# Antibody contacts on the ATP synthase delta/epsilon N-terminal domain

This site posed a problem of mixed chemistry. Its strands carried hydrophobic side chains among acidic and basic ones, so a binder had to cover the nonpolar surface without leaving nearby charges buried and unpaired. The target was the ATP synthase F1 complex delta/epsilon subunit N-terminal domain-containing protein of a Bacteroidales bacterium, and the binder was an antibody Fv. All structures and outcomes here came from a structure prediction model, and real binding may differ.

Target: MSIYVELINPTKIIYKGEVDTIWLPGIVSPFQVLPNHAPLLSVLDKGTIKIKINDQFKNFDIDGGIVEVKNNKLRVLID

Starting Fv: VH: DVQLQESGPSLVKPSQTLSLTCSVTGDSISLNYWSWIRKFPGNRLEYMGYVDHEGDTNYNPSLKSRISITRDTSKNQYYLDLNSVTTEDTATYYCANLFLTYWGQGTLVTVSA VL: DIVLTQSPATLSVTPGNSVSLSCRASQSVSRALHWYQQKSHESPRLLIKLASRRASGIPSRFRGRGRGTRFRLSINSVETEDFGMYFCQQALVYPTTFGGGTKLEIK

In silico complex, binder last:
Amino acid sequence: MSIYVELINPTKIIYKGEVDTIWLPGIVSPFQVLPNHAPLLSVLDKGTIKIKINDQFKNFDIDGGIVEVKNNKLRVLID
Amino acid sequence: DVQLQESGPSLVKPSQTLSLTCSVTGDSISLNYWSWIRKFPGNRLEYMGYVDHEGDTNYNPSLKSRISITRDTSKNQYYLDLNSVTTEDTATYYCANLFLTYWGQGTLVTVSA
Amino acid sequence: DIVLTQSPATLSVTPGNSVSLSCRASQSVSRALHWYQQKSHESPRLLIKLASRRASGIPSRFRGRGRGTRFRLSINSVETEDFGMYFCQQALVYPTTFGGGTKLEIK
């Protein structure tokens, strides 16, 4: 199972694709989003977004942003 | 230098549809999420909803049956339609980005017979 | 919806003095609390994000603190351009909600 992810900064989409899971720097605490997560719109703290694709990881450092989860799609608008 | 400006009628009759336009300059609307917010008399602010970079929407549940937010990327504009208005919908309406860091100047819409 | 209660409703101050504005949430919003200033005939302006981070271009006399359910905005040595409305906003739970505002006015 996978989740579609987009990471969007003010000028372009810097990442998009199907991933196994993603970790986000939530304001309460870092949290993981697996496929079919419930709808969510919330702020993100400064920290690292970590994406797992098969046996590989990708990291993206952000100063903050907003995460939206709906319909098995996750989008981060990066500050 | 992103700038937002609301436009539309200042007076709407009860039961009609309130329709507003937000014109965005200084950047393209095609990648961002765009919001509508209103401020009632007495300074109560209400977040109404947003449209995403693909044209999909998420509305405040309090308005879900009456609200529609759409966009036209070729005109760099997005729109608010609020159906079946009553005098309780009298407010200053603002367009803004999702982060609420860029706001339009606001437009007062009065709902009166 | 998360209710934000701001107090006092009106705060009168002589320029040069310091003030503190309160925002209380009906449930914890962690640090997901923003502050806005709105002067007469202007749109809201973001002052503080995430309880304590000043937005770009905001003078250091504005300071935010708090977490959970209790938040304060302090303005040290109030200047004449600071008079107007101040709103808090919670950004943890959709839909985002706002407090009723505090009017800062000249004494």
């Amino acid at each position: 199972m996978s989740i579609y992810v987009e990471l969007i900064n003010p000028t372009k989409i810097i990442y998009k694709g199907e991933v196994d899971t993603i970790w986000l720097p939530g304001i309460v605490s870092p949290f993981q989003v697996l496929p079919n997560h419930a709808p969510l719109l919330s702020v993100l703290d400064k920290g690292t977004i970590k994406i797992k694709i098969n046996d590989q990881f990708k990291n993206f450092d952000i100063d903050g942003g907003i995460v939206e989860v709906k319909n098995n799609k996750l989008r981060v608008l990066i500050d | 230098d992103v700038q937002l400006q609301e436009s539309g009628p200042s007076l709407v009759k009860p039961s009609q549809t309130l329709s507003l336009t937000c014109s965005v300059t200084g950047d393209s609307i095609s990648l961002n999420y765009w919001s509508w917010i209103r401020k009632f008399p007495g300074n109560r602010l209400e977040y109404m909803g947003y449209v995403d970079h693909e044209g999909d929407t998420n509305y405040n549940p309090s308005l879900k049956s009456r609200i529609s937010i759409t966009r036209d990327t070729s005109k760099n504009q997005y729109y608010l339609d609020l159906n079946s208005v009553t005098t309780e919908d009298t407010a200053t309406y603002y367009c803004a980005n999702l982060f609420l860091t860029y706001w339009g100047q606001g437009t007062l819409v009065t709902v009166s017979a | 919806d998360i209710v934000l209660t701001q107090s006092p409703a009106t705060l009168s101050v002589t320029p040069g003095n310091s003030v503190s504005l309160s925002c209380r949430a009906s449930q914890s919003v962690s640090r997901a609390l923003h502050w806005y200033q709105q002067k007469s005939h202007e749109s809201p302006r973001l002052l503080i994000k995430l309880a304590s981070r000043r937005a770009s271009g905001i003078p250091s006399r504005f300071r935010g603190r708090g977490r959970g359910t209790r938040f304060r905005l302090s303005i040290n040595s109030v200047e004449t351009e600071d008079f107007g409305m101040y709103f808090c906003q919670q950004a943890l739970v959709y839909p985002t909600t706002f407090g009723g505002g505090t009017k800062l006015e000249i004494k």

H: and L: mark the antibody's heavy and light chains, each numbered sequentially, and target residues have no prefix. Each mutant was made from, and compared with, the incumbent: the best design up to that point.

## The heavy-chain loops and the E68 face

H:L31M/H:Y33M/L:S30I replaced a leucine lying against T11, K12 and I13, a tyrosine that hydrogen-bonded to E68 and touched L77, and a serine beside V28. Predicted affinity decreased sharply. The model could not place the antibody reliably, so no new contacts could be read. Losing the ring and hydroxyl at H:33 was one possible cause.

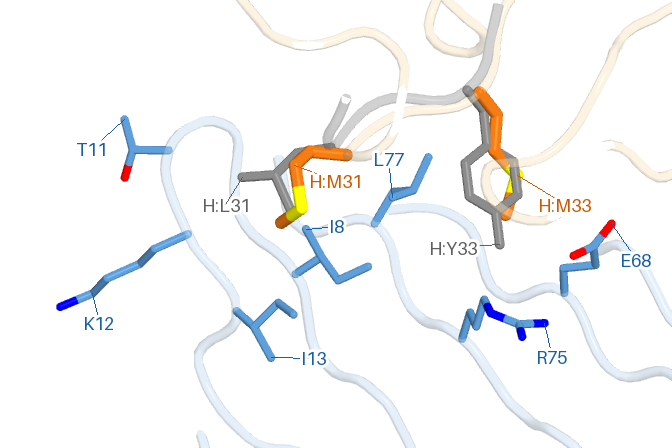
H:L31M and H:Y33M near T11, K12, I13, E68 and L77, with old side chains gray, new ones orange and target residues blue. Here and below, any dashes link polar atoms that lie close in one sampled model; some don't hold up in repeat predictions, and the text doesn't count them.

In H:L31P/H:L98A/L:R31Y, the outgoing residues had contacted T11 to I13, I66, and I27 and D45, respectively. The calculation strongly disfavored the mutant. Proline made no lasting contact, alanine only grazed I66 and L77, and tyrosine hydrogen-bonded to D45 and the I27 backbone. Those bonds probably could not repay the lost packing and the lost salt bridge to D45.

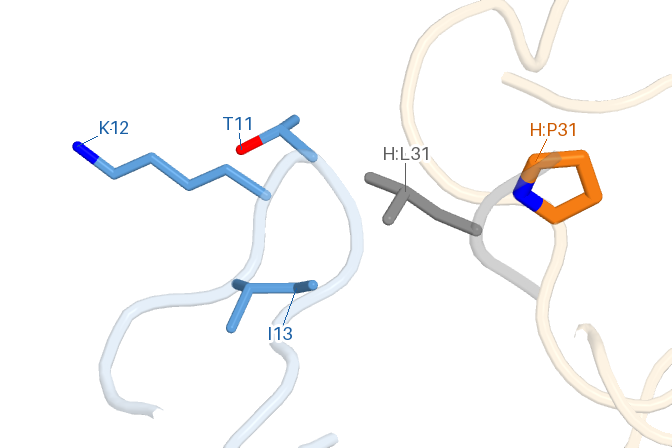
H:L31P beside T11, K12 and I13.

H:H53Y/L:L92S/L:Y94L changed a histidine that hydrogen-bonded to E6 and lay against I8 and R75, a leucine on V28, and a tyrosine on L41. A large decrease in predicted affinity followed. H:Y53 added a hydrogen bond to R75 and L:L94 still reached L41, but L:S92 lost hold of the target. Uncovering V28 may have contributed.

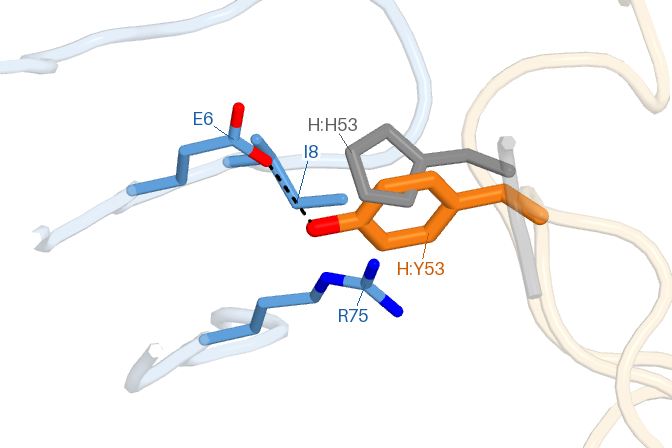
H:H53Y among E6, I8 and R75.

H:Y33W/H:E54D/L:L50I altered the tyrosine on E68 and L77, a glutamate paired with R75, and a leucine touching I27 and V43. Predicted affinity increased, and this mutant became the incumbent. Tryptophan gave up the E68 hydrogen bond but spread across I66, E68, R75 and L77. H:D54 stayed paired with R75, H:D56 gained a salt bridge to it, and L:I50 kept only I27. The broader ring was a plausible source of the gain, though it was not tested alone.

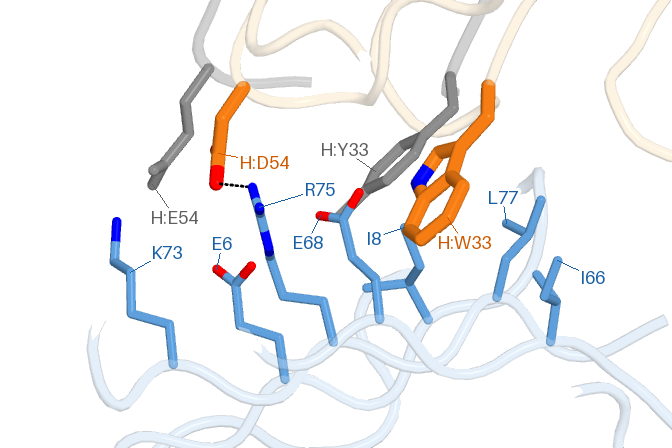
H:Y33W and H:E54D with E6, I66, E68, R75 and L77.

## The light-chain edge and the I66 patch

H:T57R/L:A32W/L:Y94F involved a threonine just within reach of K70, an alanine on I27 and the tyrosine on L41. Predicted affinity was essentially unchanged, and the incumbent stayed. L:W32 covered I27, V43 and D45, L:F94 kept L41, and H:R57 found no stable partner. L:I50 lost I27, so the added bulk may simply have traded one contact for another.

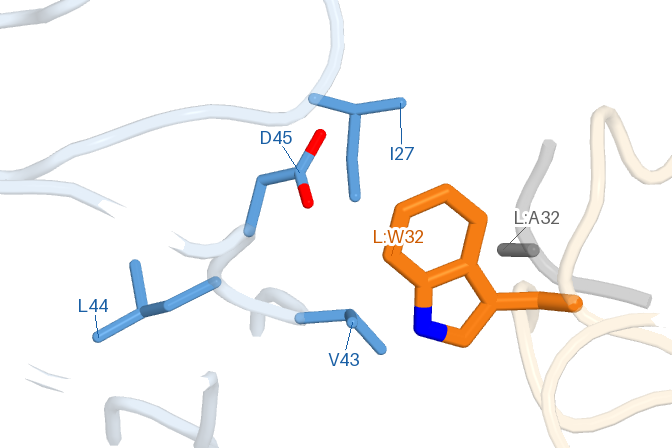
L:A32W next to I27, V43 and D45.

H:W33Y/H:H53Y/H:D54E restored the original residues at H:33, where tryptophan spanned I66 to L77, and at H:54, which paired with R75; it also replaced the histidine bound to E6. This combination was disfavored by the calculation. H:Y33 regained the E68 hydrogen bond but missed I66, and H:D56 lost R75. New polar contacts from H:Y53 to R75 and H:E54 to K73 apparently did not compensate.

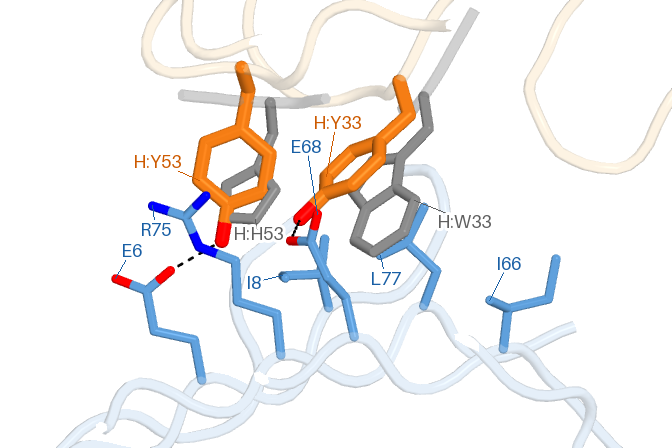
H:W33Y and H:H53Y near E6, I8, I66, E68, R75 and L77.

H:F99M/L:R53A/L:A91S changed a phenylalanine covering G65, I66, L77, I78 and D79, an arginine hydrogen-bonded to the D63 backbone, and an alanine grazing V43. Predicted affinity decreased. Methionine no longer reached I78 or D79, L:A53 had no steady contact, and L:S91 added nothing. A flexible chain probably filled this patch less well than a flat ring, although losing the D63 bond could also have mattered.

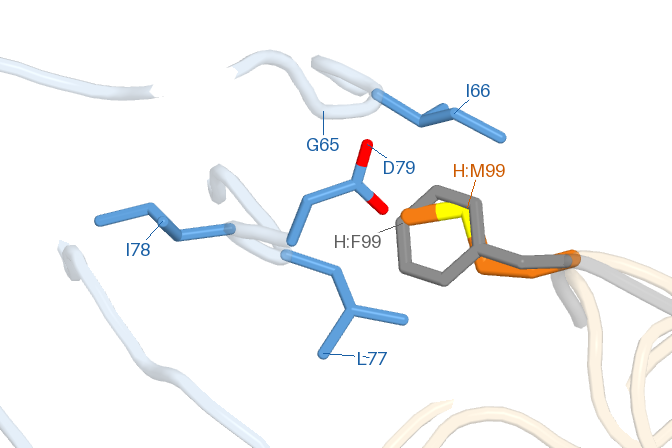
H:F99M over G65, I66, L77, I78 and D79.

Before H:N32R/L:R31Q/L:R53K, the asparagine touched P10, while the two arginines held D45 and the D63 backbone, respectively. The mutant was heavily disfavored by the calculation. H:R32 and L:Q31 only brushed the target, and L:K53 took over the salt bridge to D45. H:W33 also lost I66 and H:D56 lost R75, suggesting that the disturbance spread across the interface.

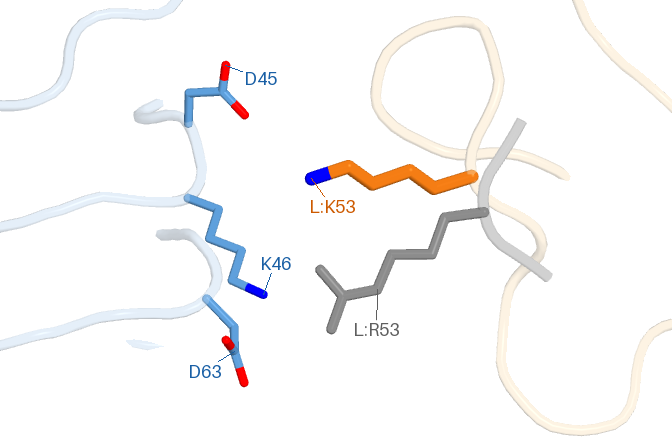
L:R53K with D45, K46 and D63.

## CDR-H1, CDR-H2 and the charges around R75

H:L31M/H:D54V/L:Y94F replaced the leucine on P10, T11 and K12, an aspartate that paired with R75 but sat near E6, and the tyrosine on L41. The calculation favored this mutant, which was carried forward as the incumbent. H:M31 lay on P10 and K12, H:V54 rested against R75, and L:F94 kept L41. Valine may have helped by removing repulsion from E6 while H:D56 still balanced R75, but its share could not be separated.

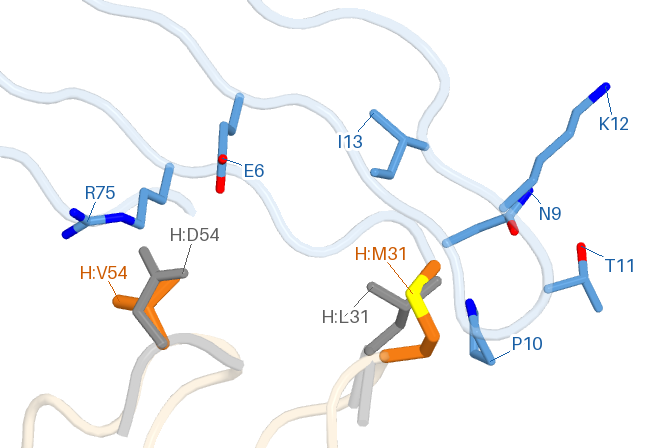
H:L31M and H:D54V near E6, P10, T11, K12 and R75.

H:Y50M/H:V54R/L:K49R changed a tyrosine that touched L41 and hydrogen-bonded to E68, the valine on R75, and a framework lysine paired with D79. The result was a decrease in predicted affinity. L:R49 preserved its salt bridge, whereas H:M50 made only glancing contact with E68. H:R54 paired with E6 but approached the positive K16. That repulsion and the missing tyrosine were both likely costs.

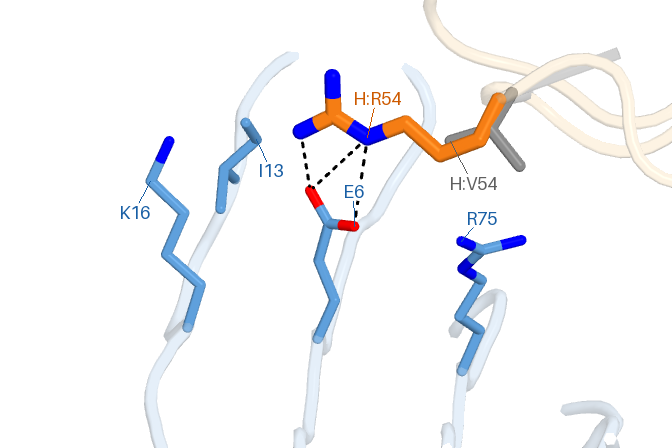
H:V54R among E6, I13, K16 and R75.

H:D52R/H:D56R/L:S30I reversed the charges of aspartates lying against E68 and paired with R75, respectively, and replaced a serine skimming I27 and V28. Predicted affinity decreased steeply, and no dependable binding arrangement emerged. Added positive charge near R75 was a plausible cause, although L:S30I had also been present in the earlier mutant that could not be placed.

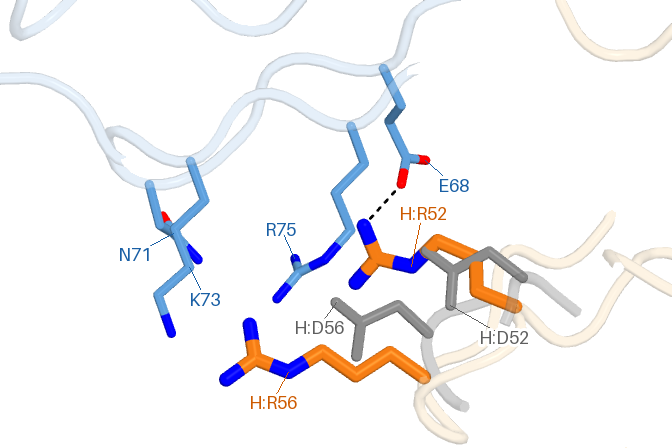
H:D52R and H:D56R near E68, K73 and R75.

H:M31L/H:W33Y/H:H53Y exchanged the methionine on P10 and K12, the tryptophan spanning I66 to L77, and the histidine at E6. The calculation disfavored it. Leucine matched methionine's contacts and H:Y53 kept the E6 bond, but H:Y33, though bonded to E68, packed only against L77. H:D56 again lost R75. This fitted a preference for tryptophan at H:33, but both reversions had come with H:H53Y.

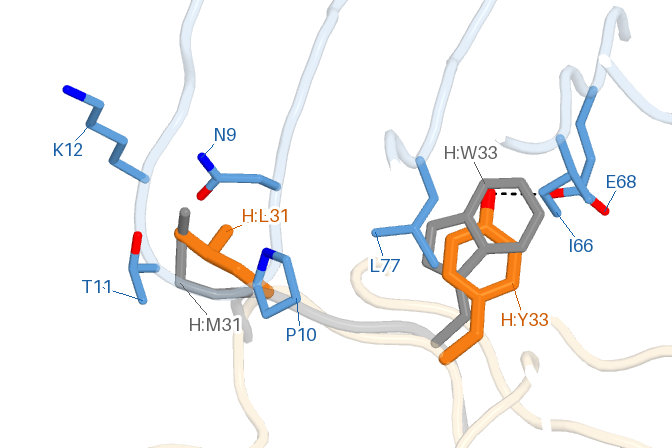
H:M31L and H:W33Y with P10, K12, I66, E68 and L77.

With H:M31V/H:D52K/L:I50L, the residues replaced had touched P10 and K12, E68, and I27, respectively. Predicted affinity went down. H:V31 reached only T11, and L:L50 kept I27. H:K52 formed a salt bridge with E68 but came close to R75, so reversing the charge seemed to swap one repulsion for another. H:W33 and H:H53 also lost their packing on E68 and R75, respectively.

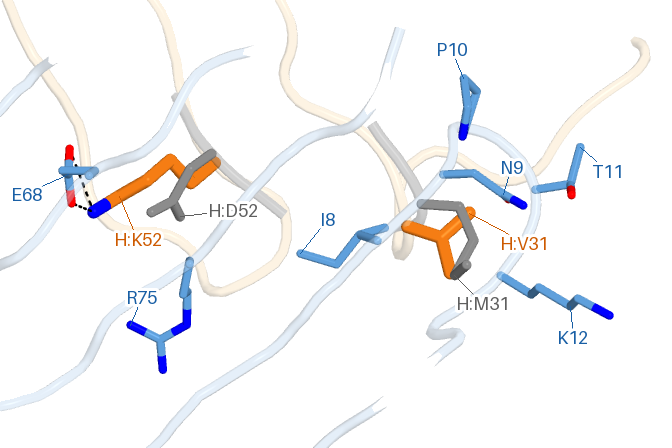
H:M31V and H:D52K near P10, T11, K12, E68 and R75.

H:M31N/H:Y50H/H:N58D altered the methionine on P10 and K12, the tyrosine bridging L41 and E68, and an asparagine at the fringe of L41. This mutant was disfavored by the calculation. H:N31 hydrogen-bonded to the P10 backbone, and H:D58 paired with K70 while nearing the like-charged E68. H:H50 lost the E68 bond and scarcely reached L41, which may have outweighed the polar gains.

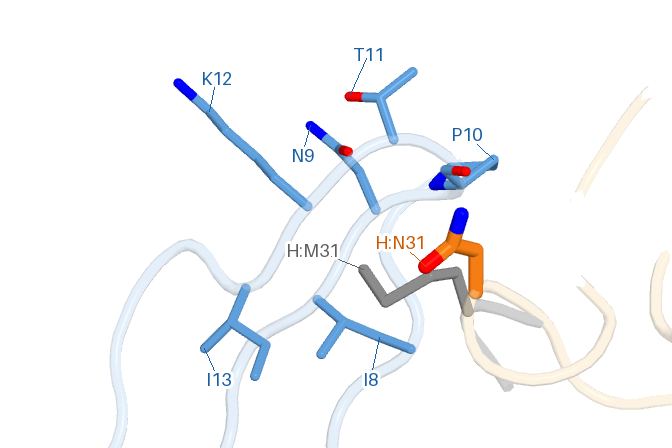
H:M31N beside P10, T11 and K12.

## CDR-H3 and the surrounding loops

H:F99L/L:R31Y/L:L92V replaced the ring covering G65, I66 and L77 to D79, the arginine paired with D45, and the leucine on V28. Predicted affinity showed a large decrease. H:L99 retained only I66 and D79, L:Y31 had no persistent contact, and L:V92 hardly reached I27 or V28. Each position gave something up, so the cost was probably shared.

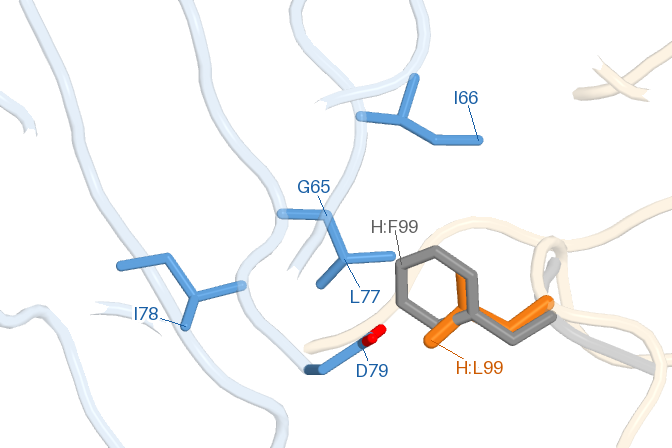
H:F99L over G65, I66, L77, I78 and D79.

H:Y50R/H:H53W/L:R31N removed the side chains that bonded to E68, E6 and D45, respectively. The calculation strongly disfavored the mutant and gave no trustworthy complex. Disrupting these polar anchors together could have been responsible, but there were no contacts to confirm it.

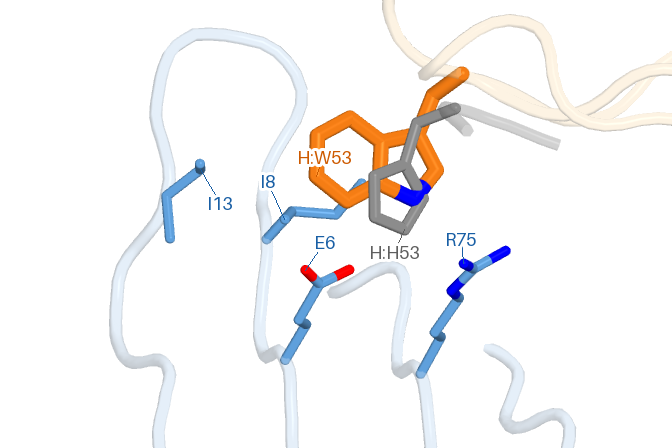
H:H53W near E6, I8 and R75.

H:H53Y/H:F99L/L:A91P changed the histidine at E6, the phenylalanine over the I66 patch, and the alanine just short of V43. Here predicted affinity decreased greatly. Tyrosine kept the E6 bond and proline packed against V43, but H:L99 covered only I66 and L77, and neighboring H:L98 lost L77. Thinner CDR-H3 packing was a likely contributor.

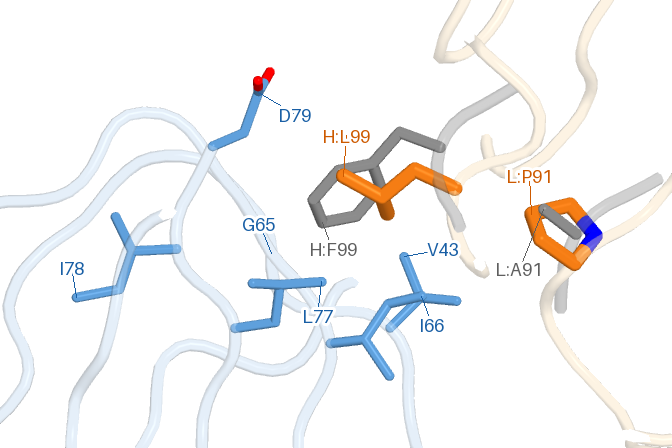
H:F99L and L:A91P with V43, G65, I66, L77 and D79.

H:L98P/L:A32S/L:R53F replaced a leucine on I66 and L77, an alanine grazing I27, and the arginine bonded to the D63 backbone. The calculation disfavored the change. Proline kept leucine's partners, serine touched I27, and H:M31 gained I8 and I13, while L:F53 made no stable contact. Apart from the lost D63 bond, the contacts offered little explanation.

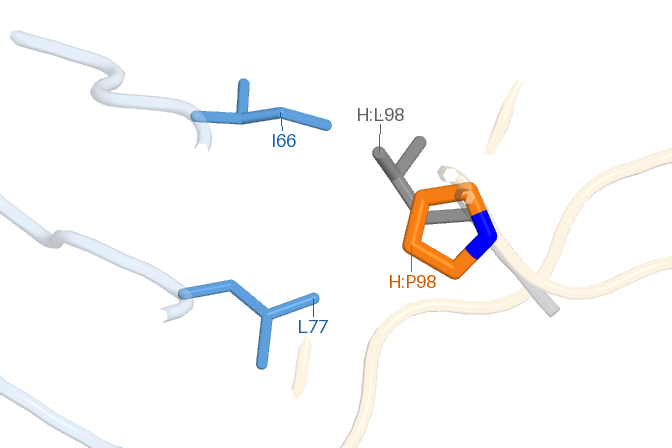
H:L98P against I66 and L77.

## What the target wants from a binder

The best design carried H:L31M/H:Y33W/H:E54V/L:L50I/L:Y94F relative to the start. Its predicted affinity was much higher, and its interface was modelled with confidence.

Best design: VH: DVQLQESGPSLVKPSQTLSLTCSVTGDSISMNWWSWIRKFPGNRLEYMGYVDHVGDTNYNPSLKSRISITRDTSKNQYYLDLNSVTTEDTATYYCANLFLTYWGQGTLVTVSA VL: DIVLTQSPATLSVTPGNSVSLSCRASQSVSRALHWYQQKSHESPRLLIKIASRRASGIPSRFRGRGRGTRFRLSINSVETEDFGMYFCQQALVFPTTFGGGTKLEIK

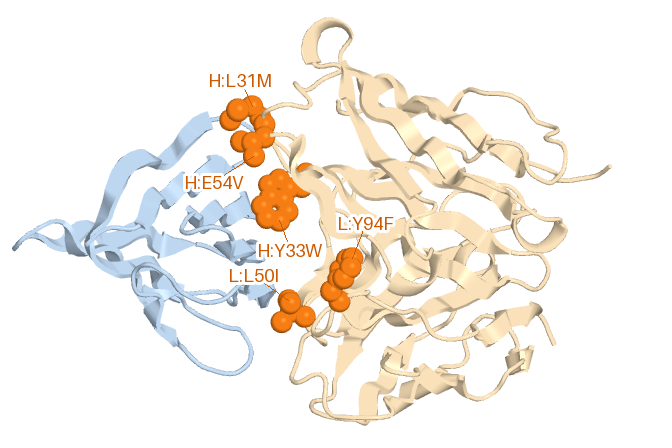
The whole complex, with the target pale blue, the binder pale orange and the side chains that differ from the start as orange spheres.

Because mutations always came in groups, preferences at single positions remained inferences. The predictions favored broad aromatic cover of I66 and L77 by H:W33 and H:F99, supported by H:L98. Around that core they favored hydrophobic side chains: H:M31 on P10 and K12, L:I50 on I27, L:L92 on V28 and L:F94 on L41.

The favored polar anchors were H:Y50 to E68, H:H53 to E6, H:D56 to R75, L:R31 to D45, L:K49 to D79 and L:R53 to the D63 backbone. At H:54, between the opposite charges of E6 and R75, the best design used a small neutral side chain.

The calculation argued against smaller side chains at H:33, H:99 and L:92, larger rings at H:53, replacing H:Y50 or either light-chain arginine anchor, and positive charge at H:52, H:54 or H:56. A new hydrogen bond or salt bridge was generally not enough when it came with lost packing or a like charge next door.